Designing a nanobody against a Bradyrhizobium UTRA domain

A binding site made largely of β-strands poses a chemical problem: its nonpolar side chains lie among charged ones, and a partner must cover the former without stranding the latter away from water. Our target, a UTRA domain-containing protein from Bradyrhizobium, presents such a site, and our binder is a nanobody. All structures and binding changes here come from computation, and none has been observed experimentally.

Target sequence: PPADRDRLGVKKANKVVAITCRHSADKVPFAVEDRLIDLSSVPDAATADFSREPPGSWLLHHVPWTEAEHTISAIVADDRAAEALAIAVGAPCLVIDRYTWRSARTITAVRLLYPGDSHRLVARFKGG

Starting nanobody: QVQLVESGGGLVQAGGSLRLSCTASGYVLGGYINAWYRQAPGKERELVAAISRLKSTDYADSVKGRFTISRDNTKNTVSLQMDSLKPEDTAVYYCNARMMRLRKGLDEDFWGQGTQVTVSS

In silico complex, binder last:
């Protein structure tokens, strides 16, 4: 089914746009997104309408990239994460942090936070 | 606290070469985007070369093919090899380490004191 998105906040500073989104499926939250977009590299982000297109999708359509780094970790939910995800304070969360570059220019950094009891990452490898 | 220390500047004749080095204390340079900037008198500071955490590079058009940025993570050193130097390259060269942090409002941006490069005709 299609996912819904709630914008929890957008802030602009001299060098960055900071965006917080809550993602839901069937009105159940499944992710919180905290994102920074580098305005020196992506000046159009200052005027983009992220209520019509999610920031990640907007970046894929508008900004070429060459490198990304993912960091996968676990944390416990603080008060804000618990409220946004409708889970208990202290509940385990899966975290994906991603930094994206074009050559040596920063494009975006994002943290995606998922309830740990309902989400997992699966990777399959073939051994030699 | 983070300190970036440049070395390798000096006086050189046009067509010559210099190698600048930047070393950090208290910090692992490989966790940052590293760059060299330069500033000639009366001009604004300009990017010369940058190297990403994954060693991708970017250069100002005026130095492409003549300058090479590299990072040695074992020595915690970023270097700028400058070949075929021109009088226009005369400037103070600054080492920079920058990382955009996921936490709002934390943007680490560290600068060295600068090293003079003078290219005589």
């Amino acid at each position: 089914p299609p996912a819904d998105r709630d914008r929890l906040g957008v802030k602009k500073a001299n060098k960055v746009v900071a965006i917080t989104c809550r993602h839901s499926a069937d009105k159940v939250p499944f992710a919180v997104e905290d994102r920074l977009i580098d305005l020196s590299s992506v000046p159009d982000a200052a005027t983009a309408d992220f209520s019509r297109e999610p920031p990640g999708s907007w970046l894929l359509h508008h900004v070429p990239w060459t490198e990304a780094e993912h960091t996968i970790s676990a944390i416990v939910a603080d008060d804000r994460a618990a409220e946004a995800l409708a889970i208990a304070v202290g509940a385990p969360c899966l975290v994906i942090d991603r930094y994206t570059w074009r050559s040596a220019r920063t494009i975006t950094a994002v943290r995606l936070l998922y309830p740990g009891d309902s989400h997992r990452l699966v990777a399959r490898f073939k051994g030699g | 606290q983070v300190q970036l220390v440049e070395s390798g500047g000096g006086l050189v004749q046009a067509g010559g070469s210099l190698r600048l080095s930047c070393t950090a204390s208290g910090y692992v340079l490989g966790g940052y985007i590293n760059a060299w900037y330069r500033q000639a008198p009366g001009k604004e500071r300009e990017l010369v070369a940058a190297i990403s955490r994954l060693k991708s590079t970017d250069y100002a058009d005026s130095v492409k093919g003549r300058f090479t940025i590299s990072r040695d993570n074992t020595k915690n050193t970023v270097s700028l090899q400058m070949d075929s130097l021109k009088p226009e390259d005369t400037a103070v060269y600054y080492c920079n380490a920058r990382m955009m942090r996921l936490r709002k409002g934390l943007d680490e941006d560290f600068w060295g004191q600068g090293t003079q490069v003078t290219v005589s005709s």

Numbering runs sequentially along each chain, without an antibody scheme. Changes are always in the binder, and each candidate is built on the baseline, the best design so far.

Candidate 1. R53Y and L54D alter CDR2, and R101Y alters CDR3. The starting design has no reliable placement on the target, so the old contacts are unknown. The predicted direction of binding is downward. The candidate also lacks a dependable pose, leaving no contacts to explain the result.

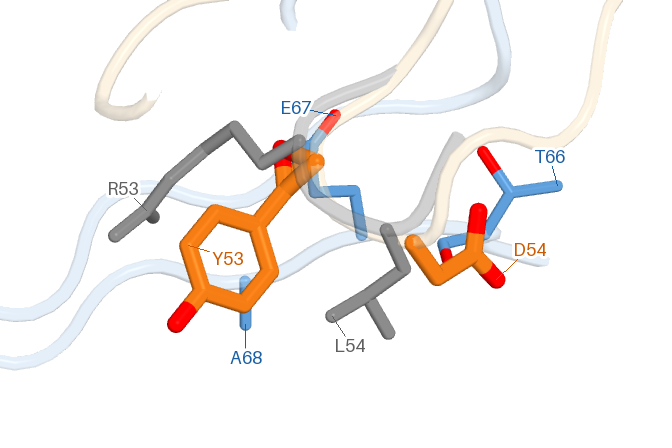
R53Y and L54D near target Thr66, Glu67 and Ala68, with the old binder laid onto the new pose; old side chains are gray, new ones orange and target residues blue. Only one of the repeated predictions is pictured each time, with dashes for its possible hydrogen bonds; the text follows the consensus of the predictions, so the two can differ.

Candidate 2. I33E in CDR1 joins R53Y and L102Y, again at positions with no known partners. These changes leave the nanobody a weaker predicted binder. Its placement stays uncertain, so we cannot say which is responsible.

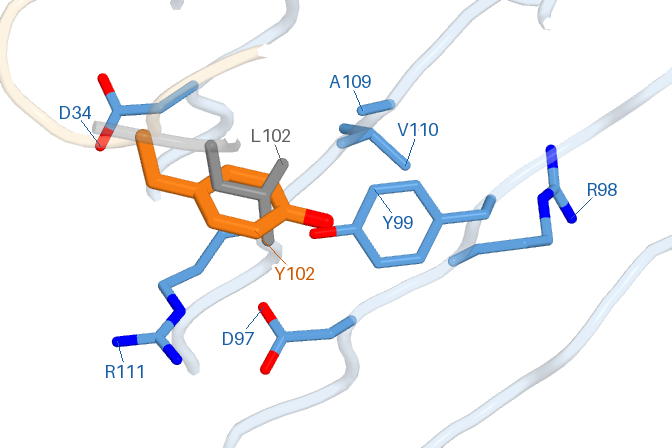
L102Y near target Asp97, Tyr99, Val110 and Arg111.

Candidate 3. L102I, G105R and D109E all fall in CDR3, whose contacts are still undefined. If they are made, binding is predicted to be better, and this becomes the baseline. A definite pose emerges. Ile102 lies against target Arg35, Leu36, Asp97, Tyr99 and Ala109 through Arg111, and its backbone hydrogen-bonds to Tyr99. Binder Arg105 forms a salt bridge with target Asp34 and a hydrogen bond to Thr20, despite nearby Arg80. Binder Glu109 pairs with target Lys15. A nonpolar anchor supported by charge pairs plausibly settles the loop, though no change is tested alone.

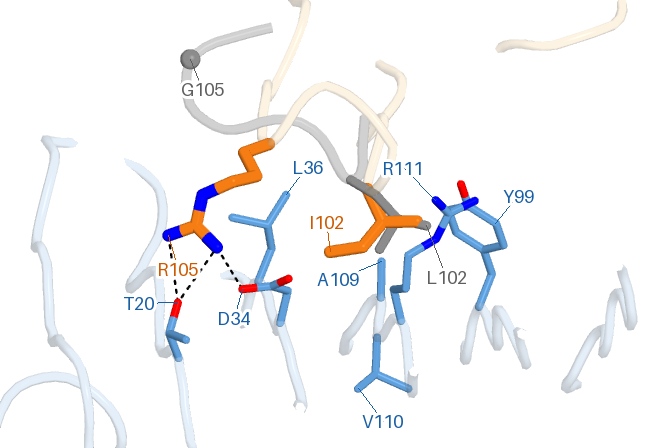
L102I and G105R with target Thr20, Asp34, Leu36 and Tyr99.

Candidate 4. R98Q replaces an arginine paired with target Asp38, and M100N a methionine resting on target Leu36, Thr106 and Ala109. Next to the baseline, this variant is predicted to bind far worse. The pose becomes unreliable, perhaps because a salt bridge and a nonpolar contact are removed together.

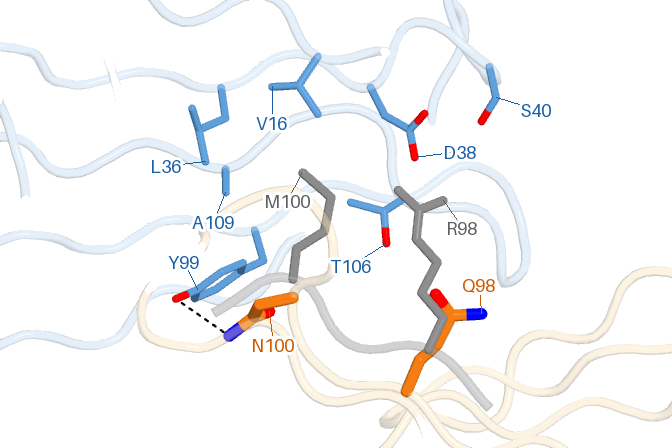
M100N and R98Q near target Leu36, Asp38, Thr106 and Ala109.

Candidate 5. S52R enlarges a serine touching target Ala104, while R103N removes an arginine lying against the like-charged target Arg111. The variant is a worse predicted binder than the baseline. No trustworthy pose remains. Arginine may be too long for position 52, but that is conjecture.

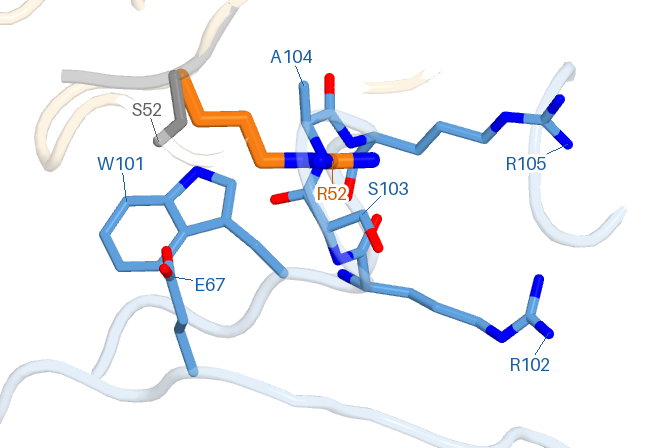
S52R near target Glu67, Trp101 and Ala104, with the variant laid onto the earlier design's pose.

Candidate 6. T57E, D58Q and M100Y come together. Thr57 grazes target Ser103 and Ala104, Asp58 pairs with target Arg105, and Met100 covers the patch around target Leu36. Predicted binding moves downward. With the placement again uncertain, the removed charge and the bulky ring are both suspects.

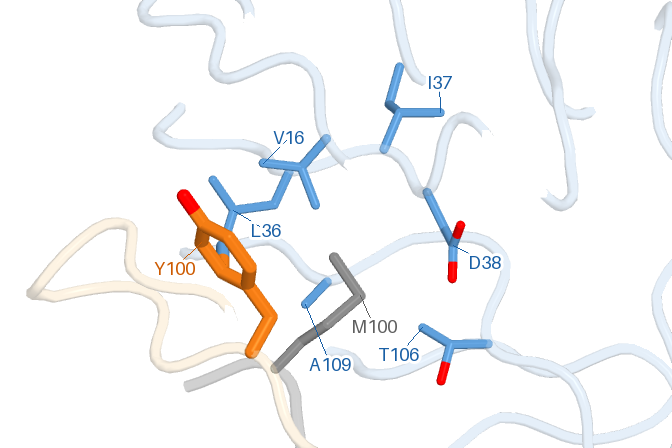
M100Y near target Val16, Leu36, Asp38 and Thr106.

Candidate 7. S52V and T57I alter residues beside target Ala104, and D107P replaces an aspartate touching target Val16. Together they leave a weaker predicted binder with no settled pose. Proline restricts the backbone and might distort CDR3, although the CDR2 changes could equally be responsible.

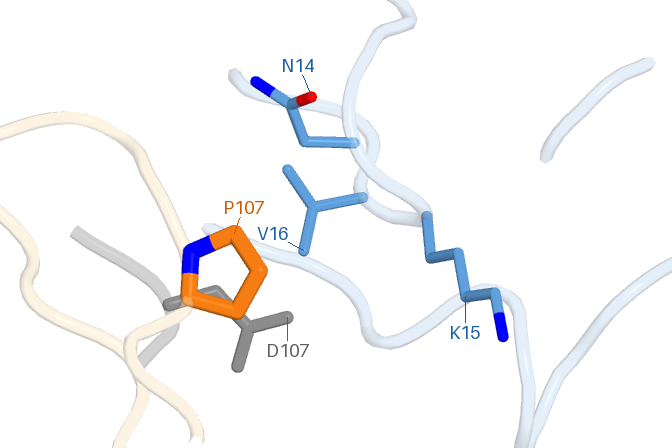
D107P near target Asn14, Lys15 and Val16.

Candidate 8. M100L revisits the methionine on target Leu36, Thr106 and Ala109, and R101N shortens an arginine that only brushes target Leu36 and Tyr99. With both made, binding is expected to be far better, giving a new baseline. Leu100 meets target Leu36, Asp38, Thr106 and Thr108, while Asn101 stays marginal. Elsewhere, binder Asp58 gains a hydrogen bond to the backbone of target Ala104, and binder Arg105 loses its bond to Thr20. Leucine, less flexible than methionine, may fit at a lower entropic cost, but removing the charge at 101 could also matter.

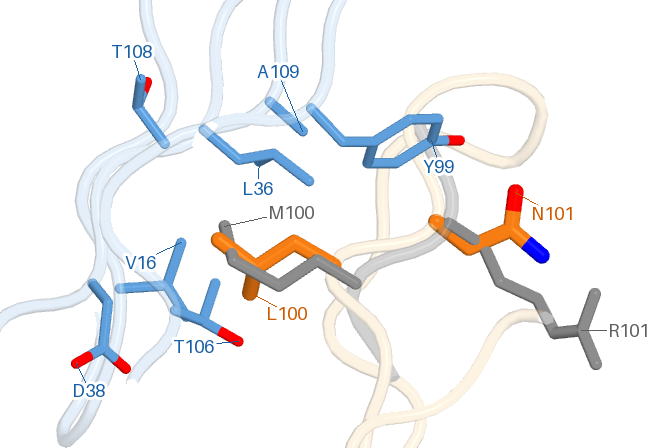
M100L and R101N with target Leu36, Asp38, Tyr99, Thr106 and Thr108.

Candidate 9. D58E, R98Q and R105G alter the residues bonded to the target's Ala104 backbone, Asp38 and Asp34, respectively. Next to the baseline, the variant binds worse in the model. Glu58 pairs with target Arg105, Gln98 hydrogen-bonds to target Thr106, and Gly105 makes little contact. The new interactions probably fail to repay the salt bridges lost at both target aspartates.

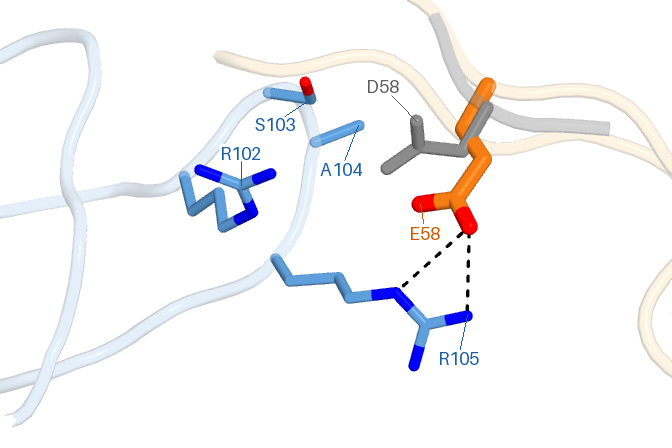
D58E beside target Arg102, Ser103, Ala104 and Arg105.

Candidate 10. L54M changes a leucine against target Glu67, L100Q the leucine on the target's Leu36 patch, and E109K the partner of target Lys15. This is a far worse predicted binder than the baseline, and its pose is undetermined. Likely costs are a polar amide on a partly nonpolar patch and a positive charge facing lysine.

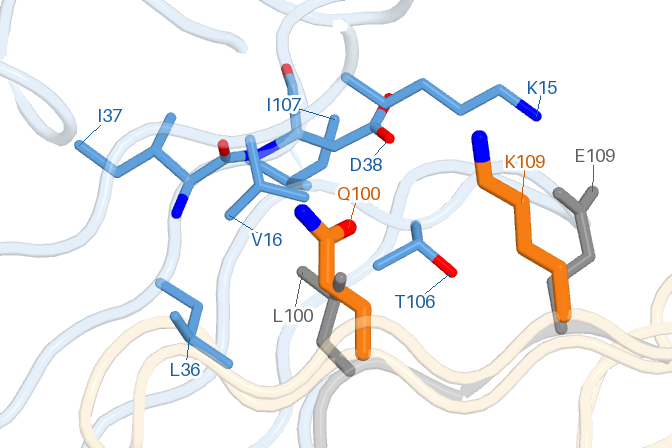
L100Q and E109K near target Lys15, Leu36 and Asp38, with the variant laid onto the earlier design's pose.

Candidate 11. I33T and S52N replace residues touching target Ala104, with Ser52 also hydrogen-bonded to target Glu67. D107L replaces the aspartate on target Val16. The predicted direction is upward, and all three changes enter the baseline. Thr33 and Asn52 hydrogen-bond to the target backbone at Ala104 and Ser103, respectively. Asn52 also rests on target Trp101, and Leu107 on target Lys15. Binder Arg98 adds a bond to target Ser40, and the Leu100 backbone one to target Tyr99. Small polar side chains seem to suit the target loop's exposed backbone, though the credit cannot be divided.

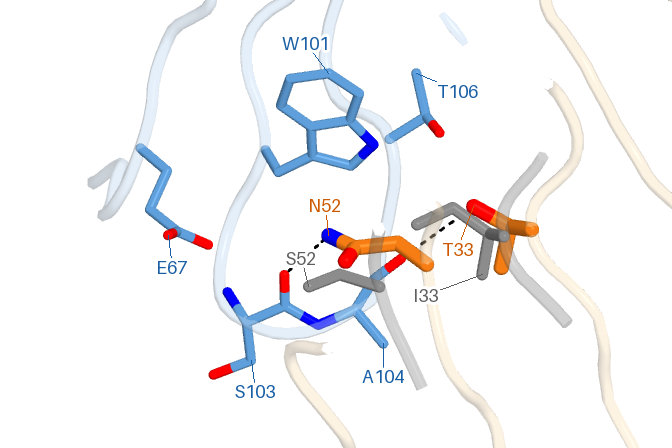
S52N and I33T with target Glu67, Trp101, Ser103 and Ala104.

Candidate 12. R103Y replaces an arginine that now scarcely reaches target Arg111, and E109R reverses the charge paired with target Lys15. The changes leave the nanobody a weaker predicted binder. Tyr103 hydrogen-bonds to target Asp97 and Arg111, but Arg109 loses the salt bridge, and binder Ile102 no longer packs against target Tyr99. Those losses apparently outweigh the new bonds.

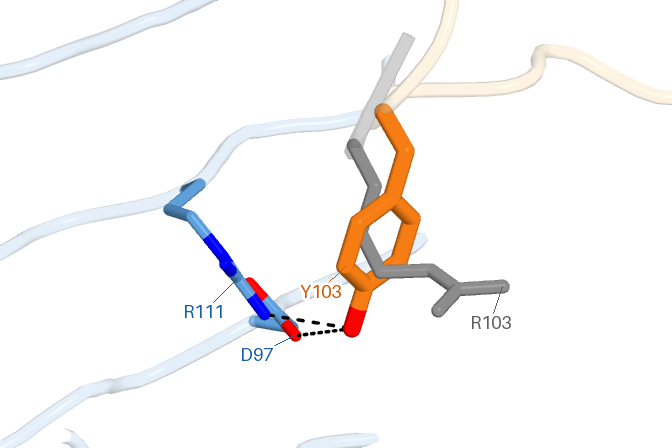
R103Y with target Asp97 and Arg111.

Candidate 13. D58E lengthens the aspartate bonded to target Ala104. N101Q and R103K alter residues in faint contact with the target, the first at Leu36 and Tyr99, the second at Arg111. If these are made, predicted binding is comparable, and the baseline stands. Glu58 trades the backbone bond for a salt bridge with target Arg105, Gln101 remains peripheral, and Lys103 lies against target Arg111. These positions appear to tolerate conservative changes, unless opposing effects cancel.

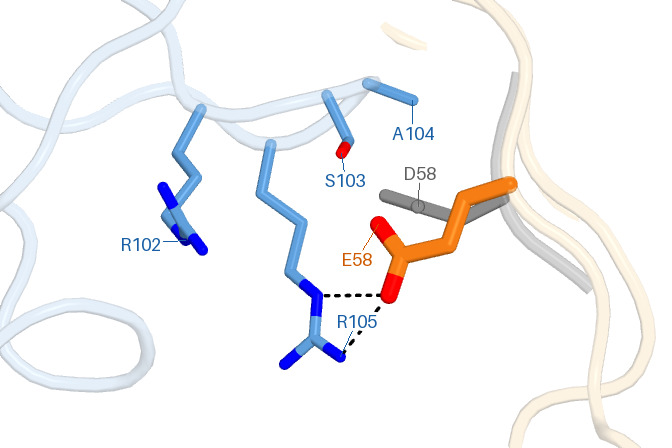
D58E with target Ser103, Ala104 and Arg105.

Candidate 14. R98S removes the partner of target Asp38 and Ser40, while L100W and I102Y enlarge the residues covering target Leu36 and Ala109. Next to the baseline, predicted binding is far worse. Ser98 makes no lasting contact. Trp100 still touches a broad area, but Tyr102 loses target Asp34, Arg35 and Leu36, along with the backbone bond to Tyr99. The rings may fit poorly, and the missing salt bridge probably adds to the cost.

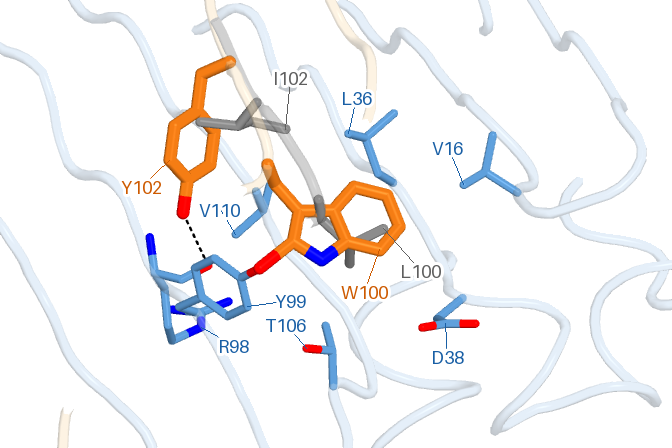
L100W and I102Y with target Leu36, Asp38, Tyr99 and Val110.

Candidate 15. L100T shrinks the leucine spanning target Leu36, Asp38, Thr106, Thr108 and Ala109. R105K replaces an arginine now resting on target Asp34 and Arg80. The variant is a worse predicted binder than the baseline. Lys105 forms a salt bridge with Asp34, but Thr100 retains only Leu36 and its backbone bond to target Tyr99. Reduced packing is the likelier cause.

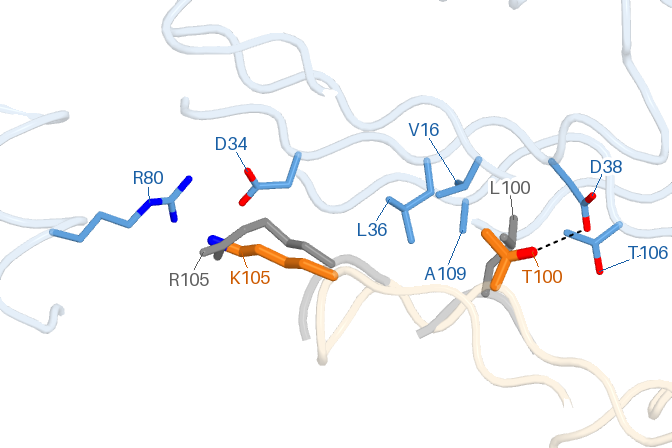
L100T and R105K with target Asp34, Leu36, Arg80 and Thr106.

Candidate 16. N52F and S56F replace hydrogen-bond partners of the target's Ser103 backbone and Glu67, respectively. R105K again alters the arginine on target Asp34 and Arg80. Predicted binding moves sharply downward. Phe52 still lies against target Trp101, Ser103 and Ala104, but neither ring can keep the old hydrogen bonds. Lys105 leaves Asp34, and binder Thr33 loses its bond to Ala104. Disruption of this polar network plausibly explains much of the drop.

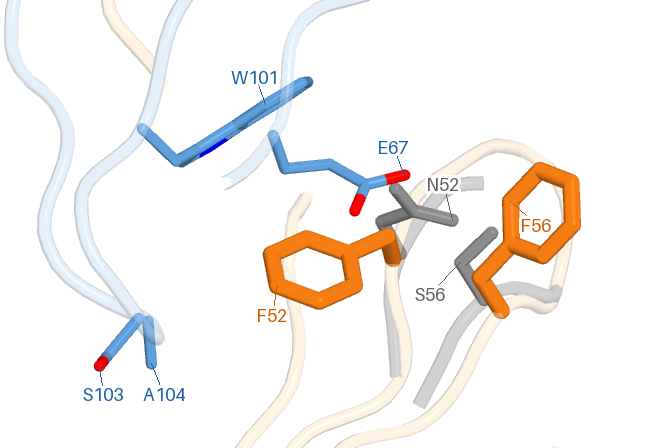
N52F and S56F near target Glu67, Trp101, Ser103 and Ala104, with the old binder laid onto the new pose.

The best design overall is candidate 11, which has a confidently modelled interface and is predicted to bind far better than the start. It carries I33T, S52N, M100L, R101N, L102I, G105R, D107L and D109E.

Final nanobody: QVQLVESGGGLVQAGGSLRLSCTASGYVLGGYTNAWYRQAPGKERELVAAINRLKSTDYADSVKGRFTISRDNTKNTVSLQMDSLKPEDTAVYYCNARMLNIRKRLLEEFWGQGTQVTVSS

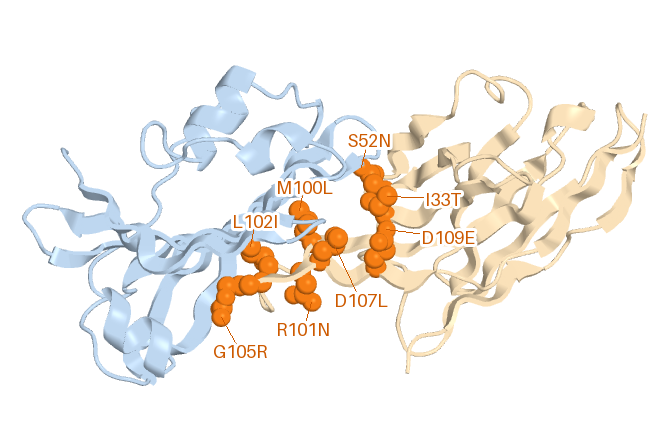
The final complex, with the target pale blue, the binder pale orange and side chains that differ from the start as orange spheres.

What does this target want? Although changes were always tested in groups, the predictions favor medium-sized aliphatic side chains in CDR3, with Leu100 and Ile102 covering target Leu36 and Ala109 and bonding through their backbones to Tyr99. Around them, they favor binder Arg98 opposite target Asp38, Glu109 opposite Lys15, Leu107 against that same lysine, and Arg105 beside Asp34.

In CDR1 and CDR2, they favor small polar residues: Thr33, Asn52 and Asp58 for the backbone of target Ser103 and Ala104, and Ser56 for target Glu67. Binder Arg53 pairs with target Glu69, and both it and Leu54 rest on target Trp101. Binder positions 58, 101 and 103 seem to allow conservative changes. The predictions argue against polar or aromatic residues at 100, tyrosine at 102, bulky groups at 52 and 56, losing the positive charge at 98, and introducing one at 109.